Interviewer: The target is a HigA2-like helix-turn-helix domain-containing protein from Oceanospirillaceae.

Target sequence: MHFTSEPEDPGHAQYKVFSPMDLTAKAKLSVRWMKAISFAAAIRQQELSVQTMEILSVVTRLGSGTIGELVSNFSNIQVDILIGLIVRISAASTIRLDLTDNSISYSTRWEKYEPKTKVE

Starting minibinder sequence: MLSFRERVEEIKRRAKSLEEYIDMLEEYLTEIDPYAAYAFREMLREEGASEEALEIFVLIAELYLN

The predicted pose of the binder on its target:
Amino acid sequence: MHFTSEPEDPGHAQYKVFSPMDLTAKAKLSVRWMKAISFAAAIRQQELSVQTMEILSVVTRLGSGTIGELVSNFSNIQVDILIGLIVRISAASTIRLDLTDNSISYSTRWEKYEPKTKVE
Amino acid sequence: MLSFRERVEEIKRRAKSLEEYIDMLEEYLTEIDPYAAYAFREMLREEGASEEALEIFVLIAELYLN
């Protein structure tokens, strides 16, 4: 059942008709970070101290890189667990992750976080 | 007894400024889920502290926490 459309004739339907759940540009960043922390939350009950120390050793050696480069150093650890540990480490301020343009992935860049000290 | 949304609304009512709201919200998130607090800090670093960005973050955080 179609009533006459509000606009009489223009093909400007995109003006008035929109997908209900479309995300704004501002929402994309929050969604990306929530996806990233979901990996860490999935392993919240697992300590994984040995694996964490191994990842920290690689982070210290490389200084910066991509998640894919980190993952390539660990053939014996499930990838979802590795990503969760990387996010856990970033939440502890050891590294920073860059999600400004894209969701967390193998191409996501990270760098060792160096907090400022000796401020004058 | 209070839900995430109810607590956020209480914080909004008590805060006397946007800056105080942000501080109180971060404190609350840290208490209930330090990962959500981390996501909040990263969103603020990249988007800044607009009321719109905060409202959107709260909506999305509610989905994550539930």

Designer: All structures and binding changes here are computed predictions, not experimental observations.

Interviewer: What happens with R41K/Y64K in the binder?

Designer: This mutant is predicted to bind much worse than the starting design. Binder Tyr64, in helix 4, originally lies against target Met34, Ile37 and Ala41, while Arg41 in helix 3 only grazes target Ala91. With both lysines, no reliable complex emerges. Putting a charge on that nonpolar surface is a plausible cause, but the substitutions are not tested separately.

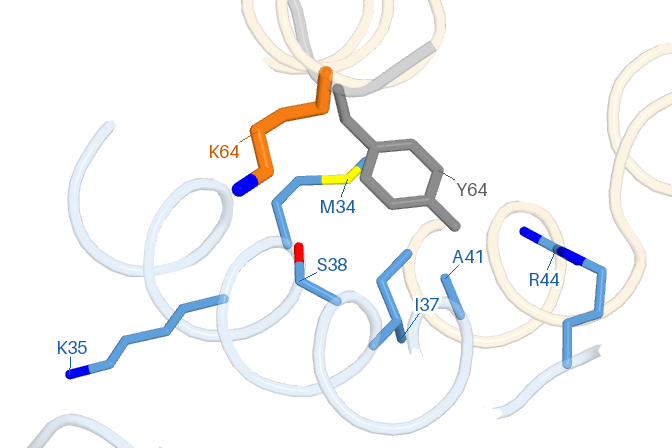
Y64K near target Met34, Ile37 and Ala41, with the old side chain gray, the new one orange and target residues blue. Dashes in these pictures mark polar contacts in a single prediction; only those that persist from model to model count as bonds in the text.

Interviewer: And M43Y/I56V?

Designer: The modelled interface improves, making this the best design so far. In helix 3, binder Met43 hardly reaches target Leu29 and Ser30, whereas tyrosine rests against both and against Lys26. In helix 4, Val56 keeps the contacts Ile56 has with target Lys26 and Ala27. Binder Ala53 also meets Lys26, though Ile60 loses target Met34 and Tyr64 loses target Ile37. The ring probably fills space better, but either substitution may contribute. Both carry forward.

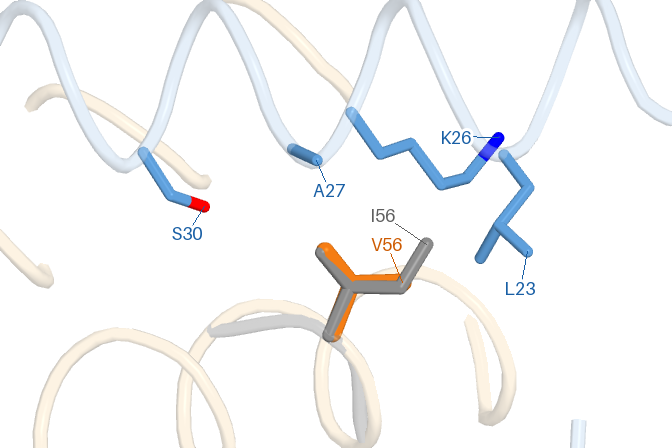
I56V beside target Leu23, Lys26, Ala27 and Ser30.

Interviewer: What does R13K/Y35Q do on that background?

Designer: It is strongly disfavored by the calculation. Binder Arg13, in helix 1, has no lasting target contact, but Tyr35 in helix 3 spreads across target Ile37, Ala40, Ala41, Arg44 and Ala91. The mutant cannot be placed with confidence. I suspect polar glutamine is a poor replacement for a ring on this mostly hydrophobic patch, although Lys13 could also matter.

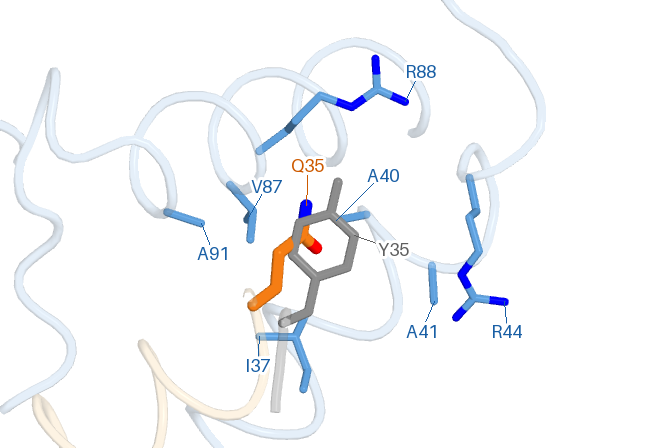
Y35Q among target Ile37, Ala40, Ala41, Arg44 and Ala91.

Interviewer: How about E42N/E46K?

Designer: That pair is expected to hurt badly, and it leaves the binding arrangement uncertain. In helix 3, binder Glu42 leans on target Trp33, and Glu46 touches target Leu29 near Asp98. Lysine might seem a good way to relieve the repulsion from Asp98, but any such benefit fails to show. The shorter Asn42, which also favors helices less, could be responsible, as could the charge reversal.

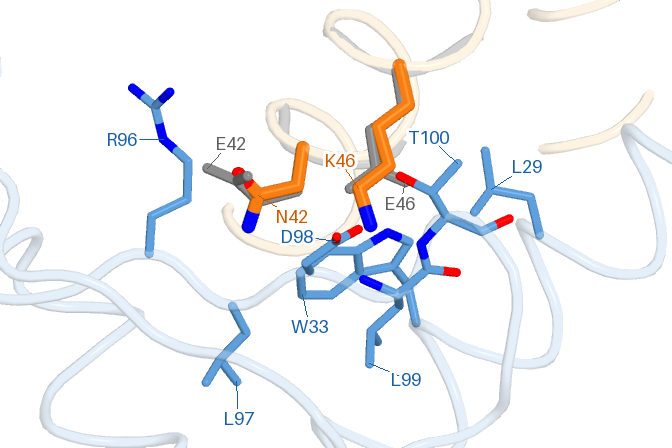
E42N/E46K near target Leu29, Trp33 and Asp98.

Interviewer: What comes of Y35F/V56A?

Designer: The modelled interface deteriorates sharply. Binder Phe35 keeps the tyrosine's partners except target Ala41, and Ala56 still touches target Lys26 and Ala27. Binder Tyr43 trades its packing on Lys26 for a hydrogen bond to that residue's backbone and contact with target Trp33. Binder Arg45 gains a hydrogen bond to the backbone of target Leu97, while Glu46 leaves target Leu29. These mixed changes do not explain so large a drop.

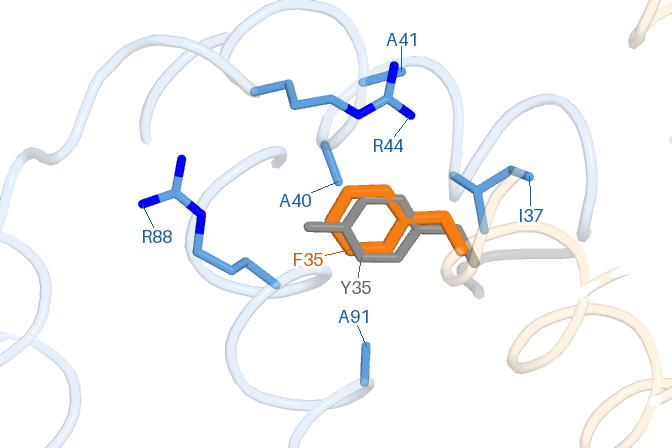
Y35F with target Ile37, Ala40, Ala41 and Arg44.

Interviewer: Where does D33G/E42P lead?

Designer: To much worse predicted binding, with no dependable placement on the target. Binder Asp33 sits in a loop and forms a salt bridge with target Arg44, which glycine cannot make. Proline replaces the Glu42 side chain that meets target Trp33 and, lacking a backbone amide hydrogen, may disrupt helix 3. Either could be costly.

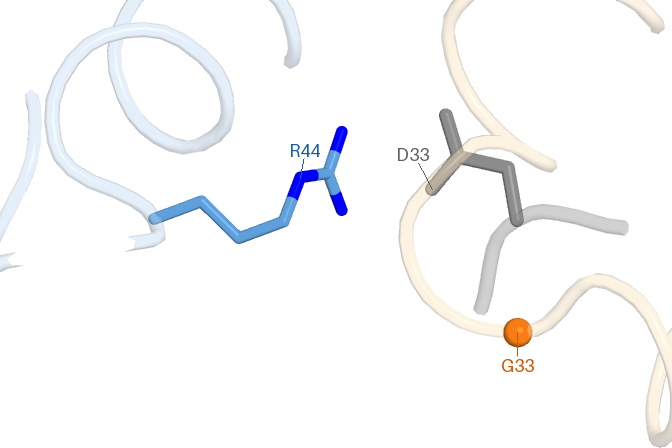
D33G next to target Arg44.

Interviewer: What about A36V alone?

Designer: This mutant is predicted to bind better and becomes the best design so far. Binder Ala36, in helix 3, only brushes target Ile37; valine's extra methyl groups settle against it, apparently filling a small hydrophobic gap. Farther along the helix, Arg45 gains a hydrogen bond to the backbone of target Leu97, and Glu46 both packs against target Leu99 and hydrogen-bonds to its backbone. Val36 is kept alongside Tyr43 and Val56.

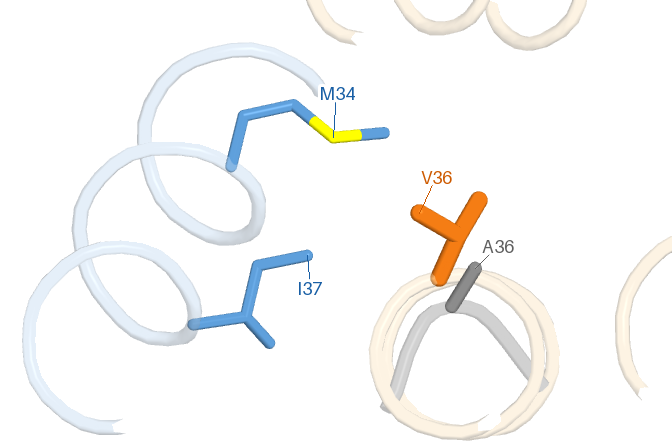
A36V beside target Met34 and Ile37.

Interviewer: And A61M?

Designer: The calculation disfavors it heavily. Binder Ala61, in helix 4, makes only marginal contact with target Met34, and methionine there yields no trustworthy complex. The longer side chain may crowd the interface or the binder's own helices. A light contact does not necessarily mean there is room to grow.

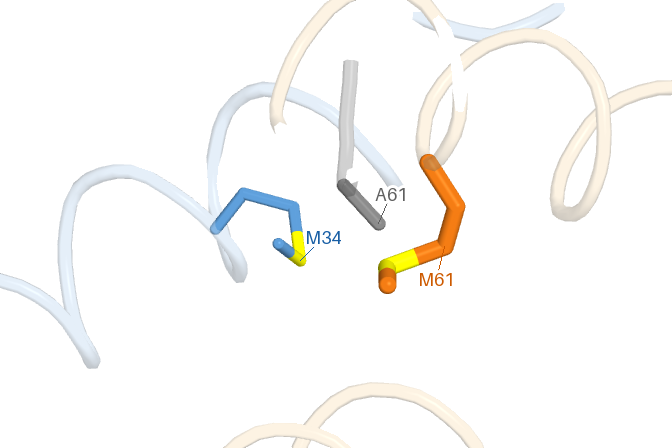
A61M near target Met34.

Interviewer: How does Y38N/L59I fare?

Designer: It is predicted to bind far worse, with no convincing docked structure. Binder Tyr38, in helix 3, nestles against target Trp33, Ile37, Ser90 and Ala91 and hydrogen-bonds to Ser90. Asparagine has neither its reach nor its aromatic surface. Binder Leu59, in helix 4, has no persistent target contact, so losing the ring is the likelier cause, though that is not isolated.

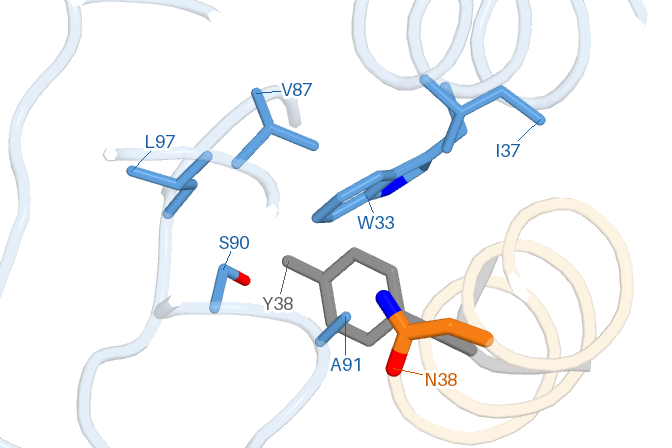
Y38N among target Trp33, Ile37, Ser90 and Ala91.

Interviewer: What is the effect of Y35R?

Designer: It is expected to hurt greatly, and the binder's position becomes unresolved. This single substitution shows that position 35 matters in its own right. Arginine replaces the ring covering target Ile37, Ala40, Ala41 and Ala91 with a flexible, charged chain. That probably suits the nonpolar surface poorly and may repel target Arg44.

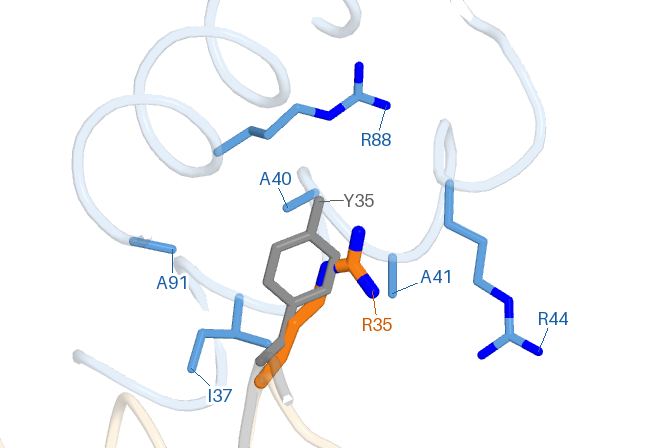
Y35R facing target Ile37, Ala40, Ala41, Arg44 and Ala91.

Interviewer: And Y35L/Y43A?

Designer: The modelled interface deteriorates. Binder Leu35 retains target Ile37, Ala40 and Ala41 but misses Arg44 and Ala91, while Ala43 keeps target Leu29 and Ser30 but misses Lys26. The binder shifts, bringing Ile60 onto target Met34 and Tyr64 onto target Ser38, and losing the links from Arg45 and Glu46 to target Leu97 and Leu99. Both smaller side chains cover less surface, so they may share the cost.

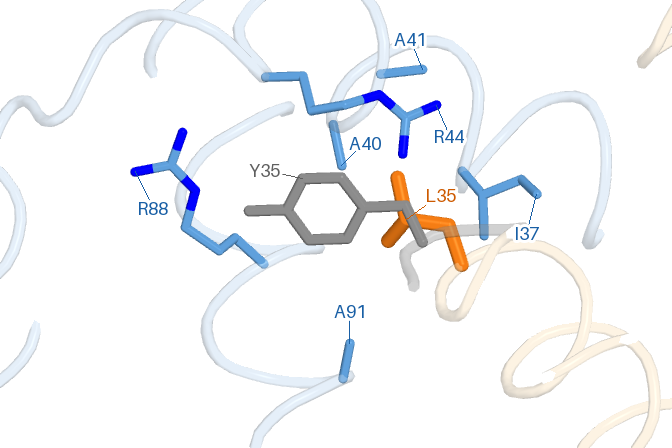
Y35L with target Ile37, Ala40, Ala41, Arg44 and Ala91.

Interviewer: What does the calculation make of E55D?

Designer: Predicted binding is essentially unchanged, so the best design so far stays. Neither glutamate nor aspartate at this helix 4 position holds a steady contact with the target, and the charge is preserved. Binder Glu46 loses its contact with target Leu29, at no evident cost.

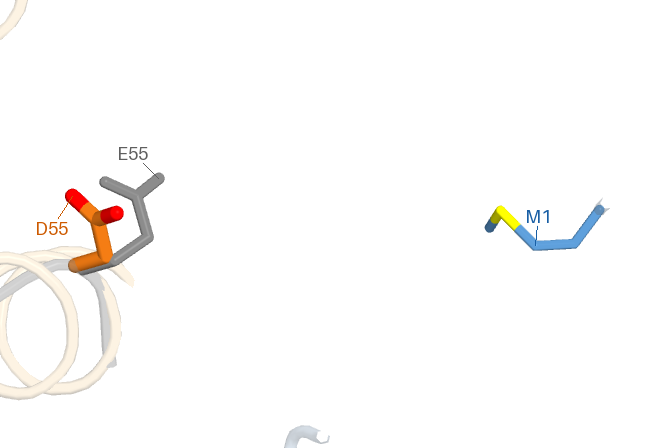
E55D with target Met1.

Interviewer: How about A39K?

Designer: Much worse binding is predicted, and no credible complex forms. Binder Ala39, in helix 3, tucks against target Trp33 and Ile37. A methyl group appears to suit that close hydrophobic contact, whereas lysine would need extra room and water around its charge.

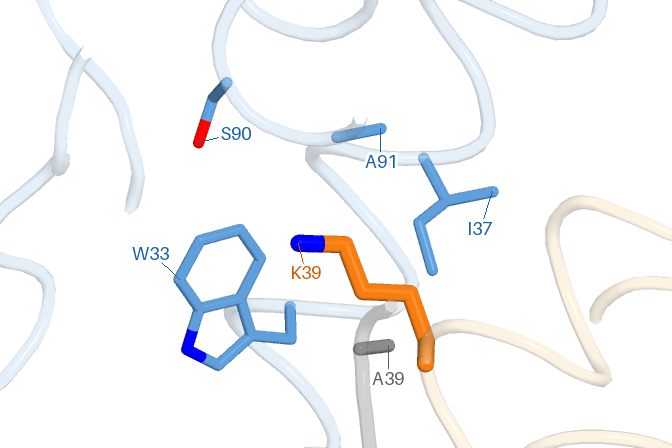
A39K against target Trp33 and Ile37.

Interviewer: What happens with Y43T?

Designer: The substitution is expected to hurt. Where binder Tyr43 lies across target Lys26, Leu29 and Ser30, threonine only skims Leu29, Ser30 and Trp33. Binder Arg45 loses its hydrogen bond to target Leu97, and Glu46 loses both packing and a hydrogen bond with Trp33. New contacts from binder Glu47 to target Leu29 and Tyr64 to target Ser38 seem not to compensate. This supports a role for the ring, consistent with the methionine and alanine versions.

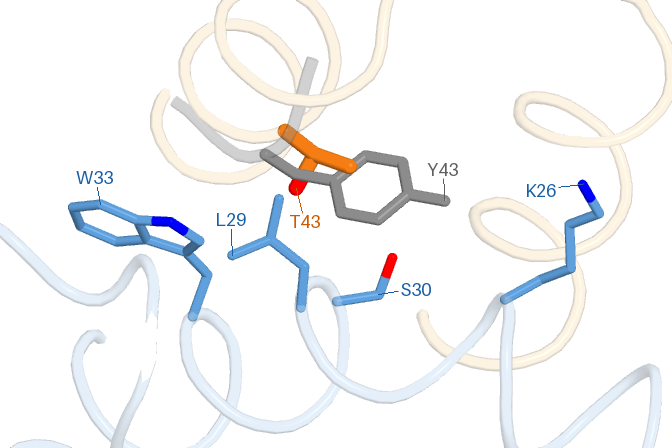
Y43T beside target Lys26, Leu29, Ser30 and Trp33.

Interviewer: And R5N/D33E?

Designer: The modelled interface is about as good as before, and neither substitution is kept. Binder position 5, in helix 1, makes no stable target contact with either side chain. Glu33 preserves the salt bridge from Asp33 to target Arg44, suggesting that the loop can accommodate either acid.

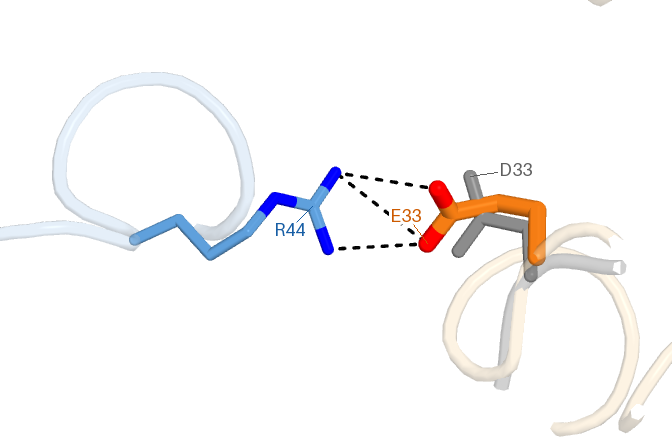
D33E next to target Arg44.

Interviewer: What does E46M change?

Designer: The calculation is roughly indifferent, so glutamate stays. Binder Glu46 contacts target Leu29, Trp33 and Leu99 and hydrogen-bonds to Trp33, Thr100 and the backbone of Leu99 and Thr100, but sits near the negative Asp98. Methionine gives up those bonds while packing against Leu29, Trp33, Asp98 and Leu99. Binder Arg45 also loses its bond to target Leu97. Nonpolar contact and relief from repulsion may offset the lost hydrogen bonds.

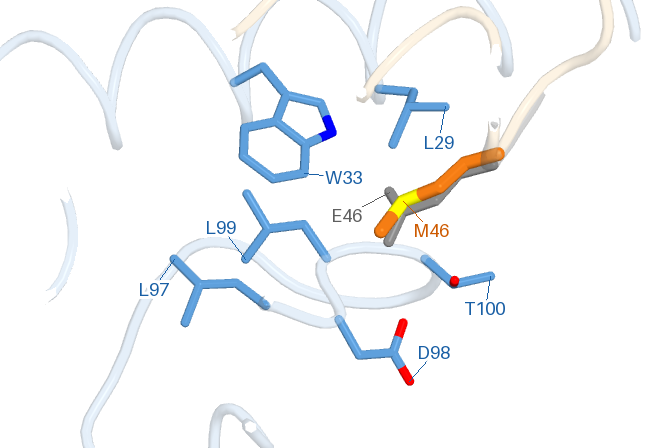
E46M among target Leu29, Trp33, Asp98, Leu99 and Thr100.

Interviewer: And I60A?

Designer: This mutant is predicted to bind worse. Binder Ile60, in helix 4, rests on target Ser30 and Val31, while alanine touches Met34 instead. Binder Tyr64 picks up target Ser38, but Arg45 and Glu46 lose their links to target Leu97 and Leu99. Isoleucine's bulk probably helps seat the helix.

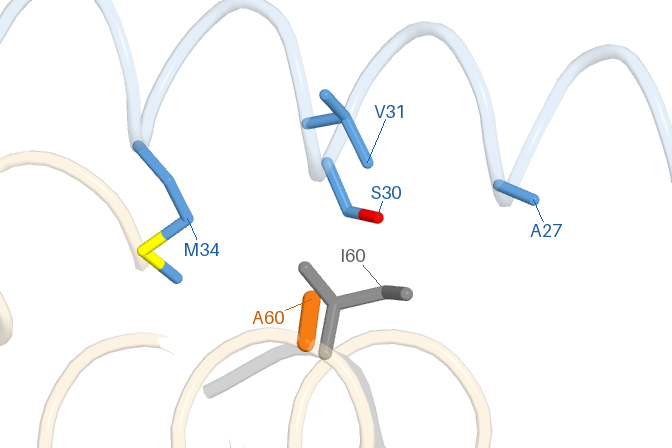
I60A near target Ser30, Val31 and Met34.

Interviewer: Which design comes out best overall?

Designer: The one carrying A36V/M43Y/I56V. It is predicted to bind far better than the start, with a confidently modelled interface.

Its sequence: MLSFRERVEEIKRRAKSLEEYIDMLEEYLTEIDPYVAYAFREYLREEGASEEALEVFVLIAELYLN

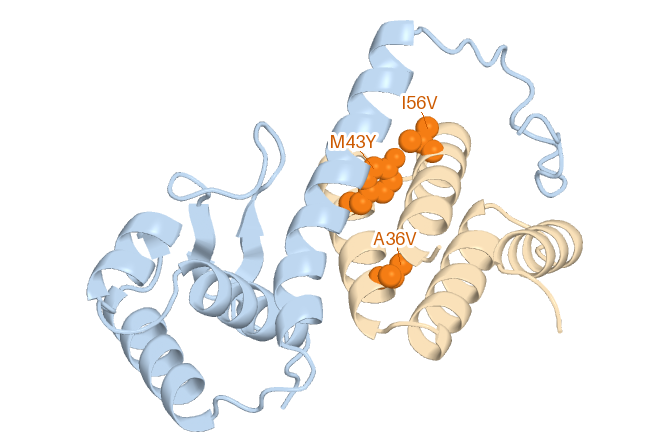
The final complex, with the target pale blue, the binder pale orange and side chains that differ from the start as orange spheres.

Interviewer: What does this target want from a binder?

Designer: The predictions favor close, largely hydrophobic packing by binder helices 3 and 4. On helix 3, that means Tyr35 over target Ile37, Ala40 and Ala41, Tyr43 across target Lys26, Leu29 and Ser30, and probably Tyr38 by target Trp33 and Ser90. Between the rings, valine at 36 and alanine at 39 suit target Ile37. On helix 4, they favor isoleucine at 60 and alanine at 61; Val56 and Tyr64 also line the interface, though neither is tested alone.

At the edges, either acid at binder position 33 pairs with target Arg44, and position 46 accepts glutamate or methionine. The predictions argue against positive charges at 35 or 39, shrinking 43 or 60, and enlarging 61. Less directly, they also caution against lysine at 64 and asparagine or proline at 42.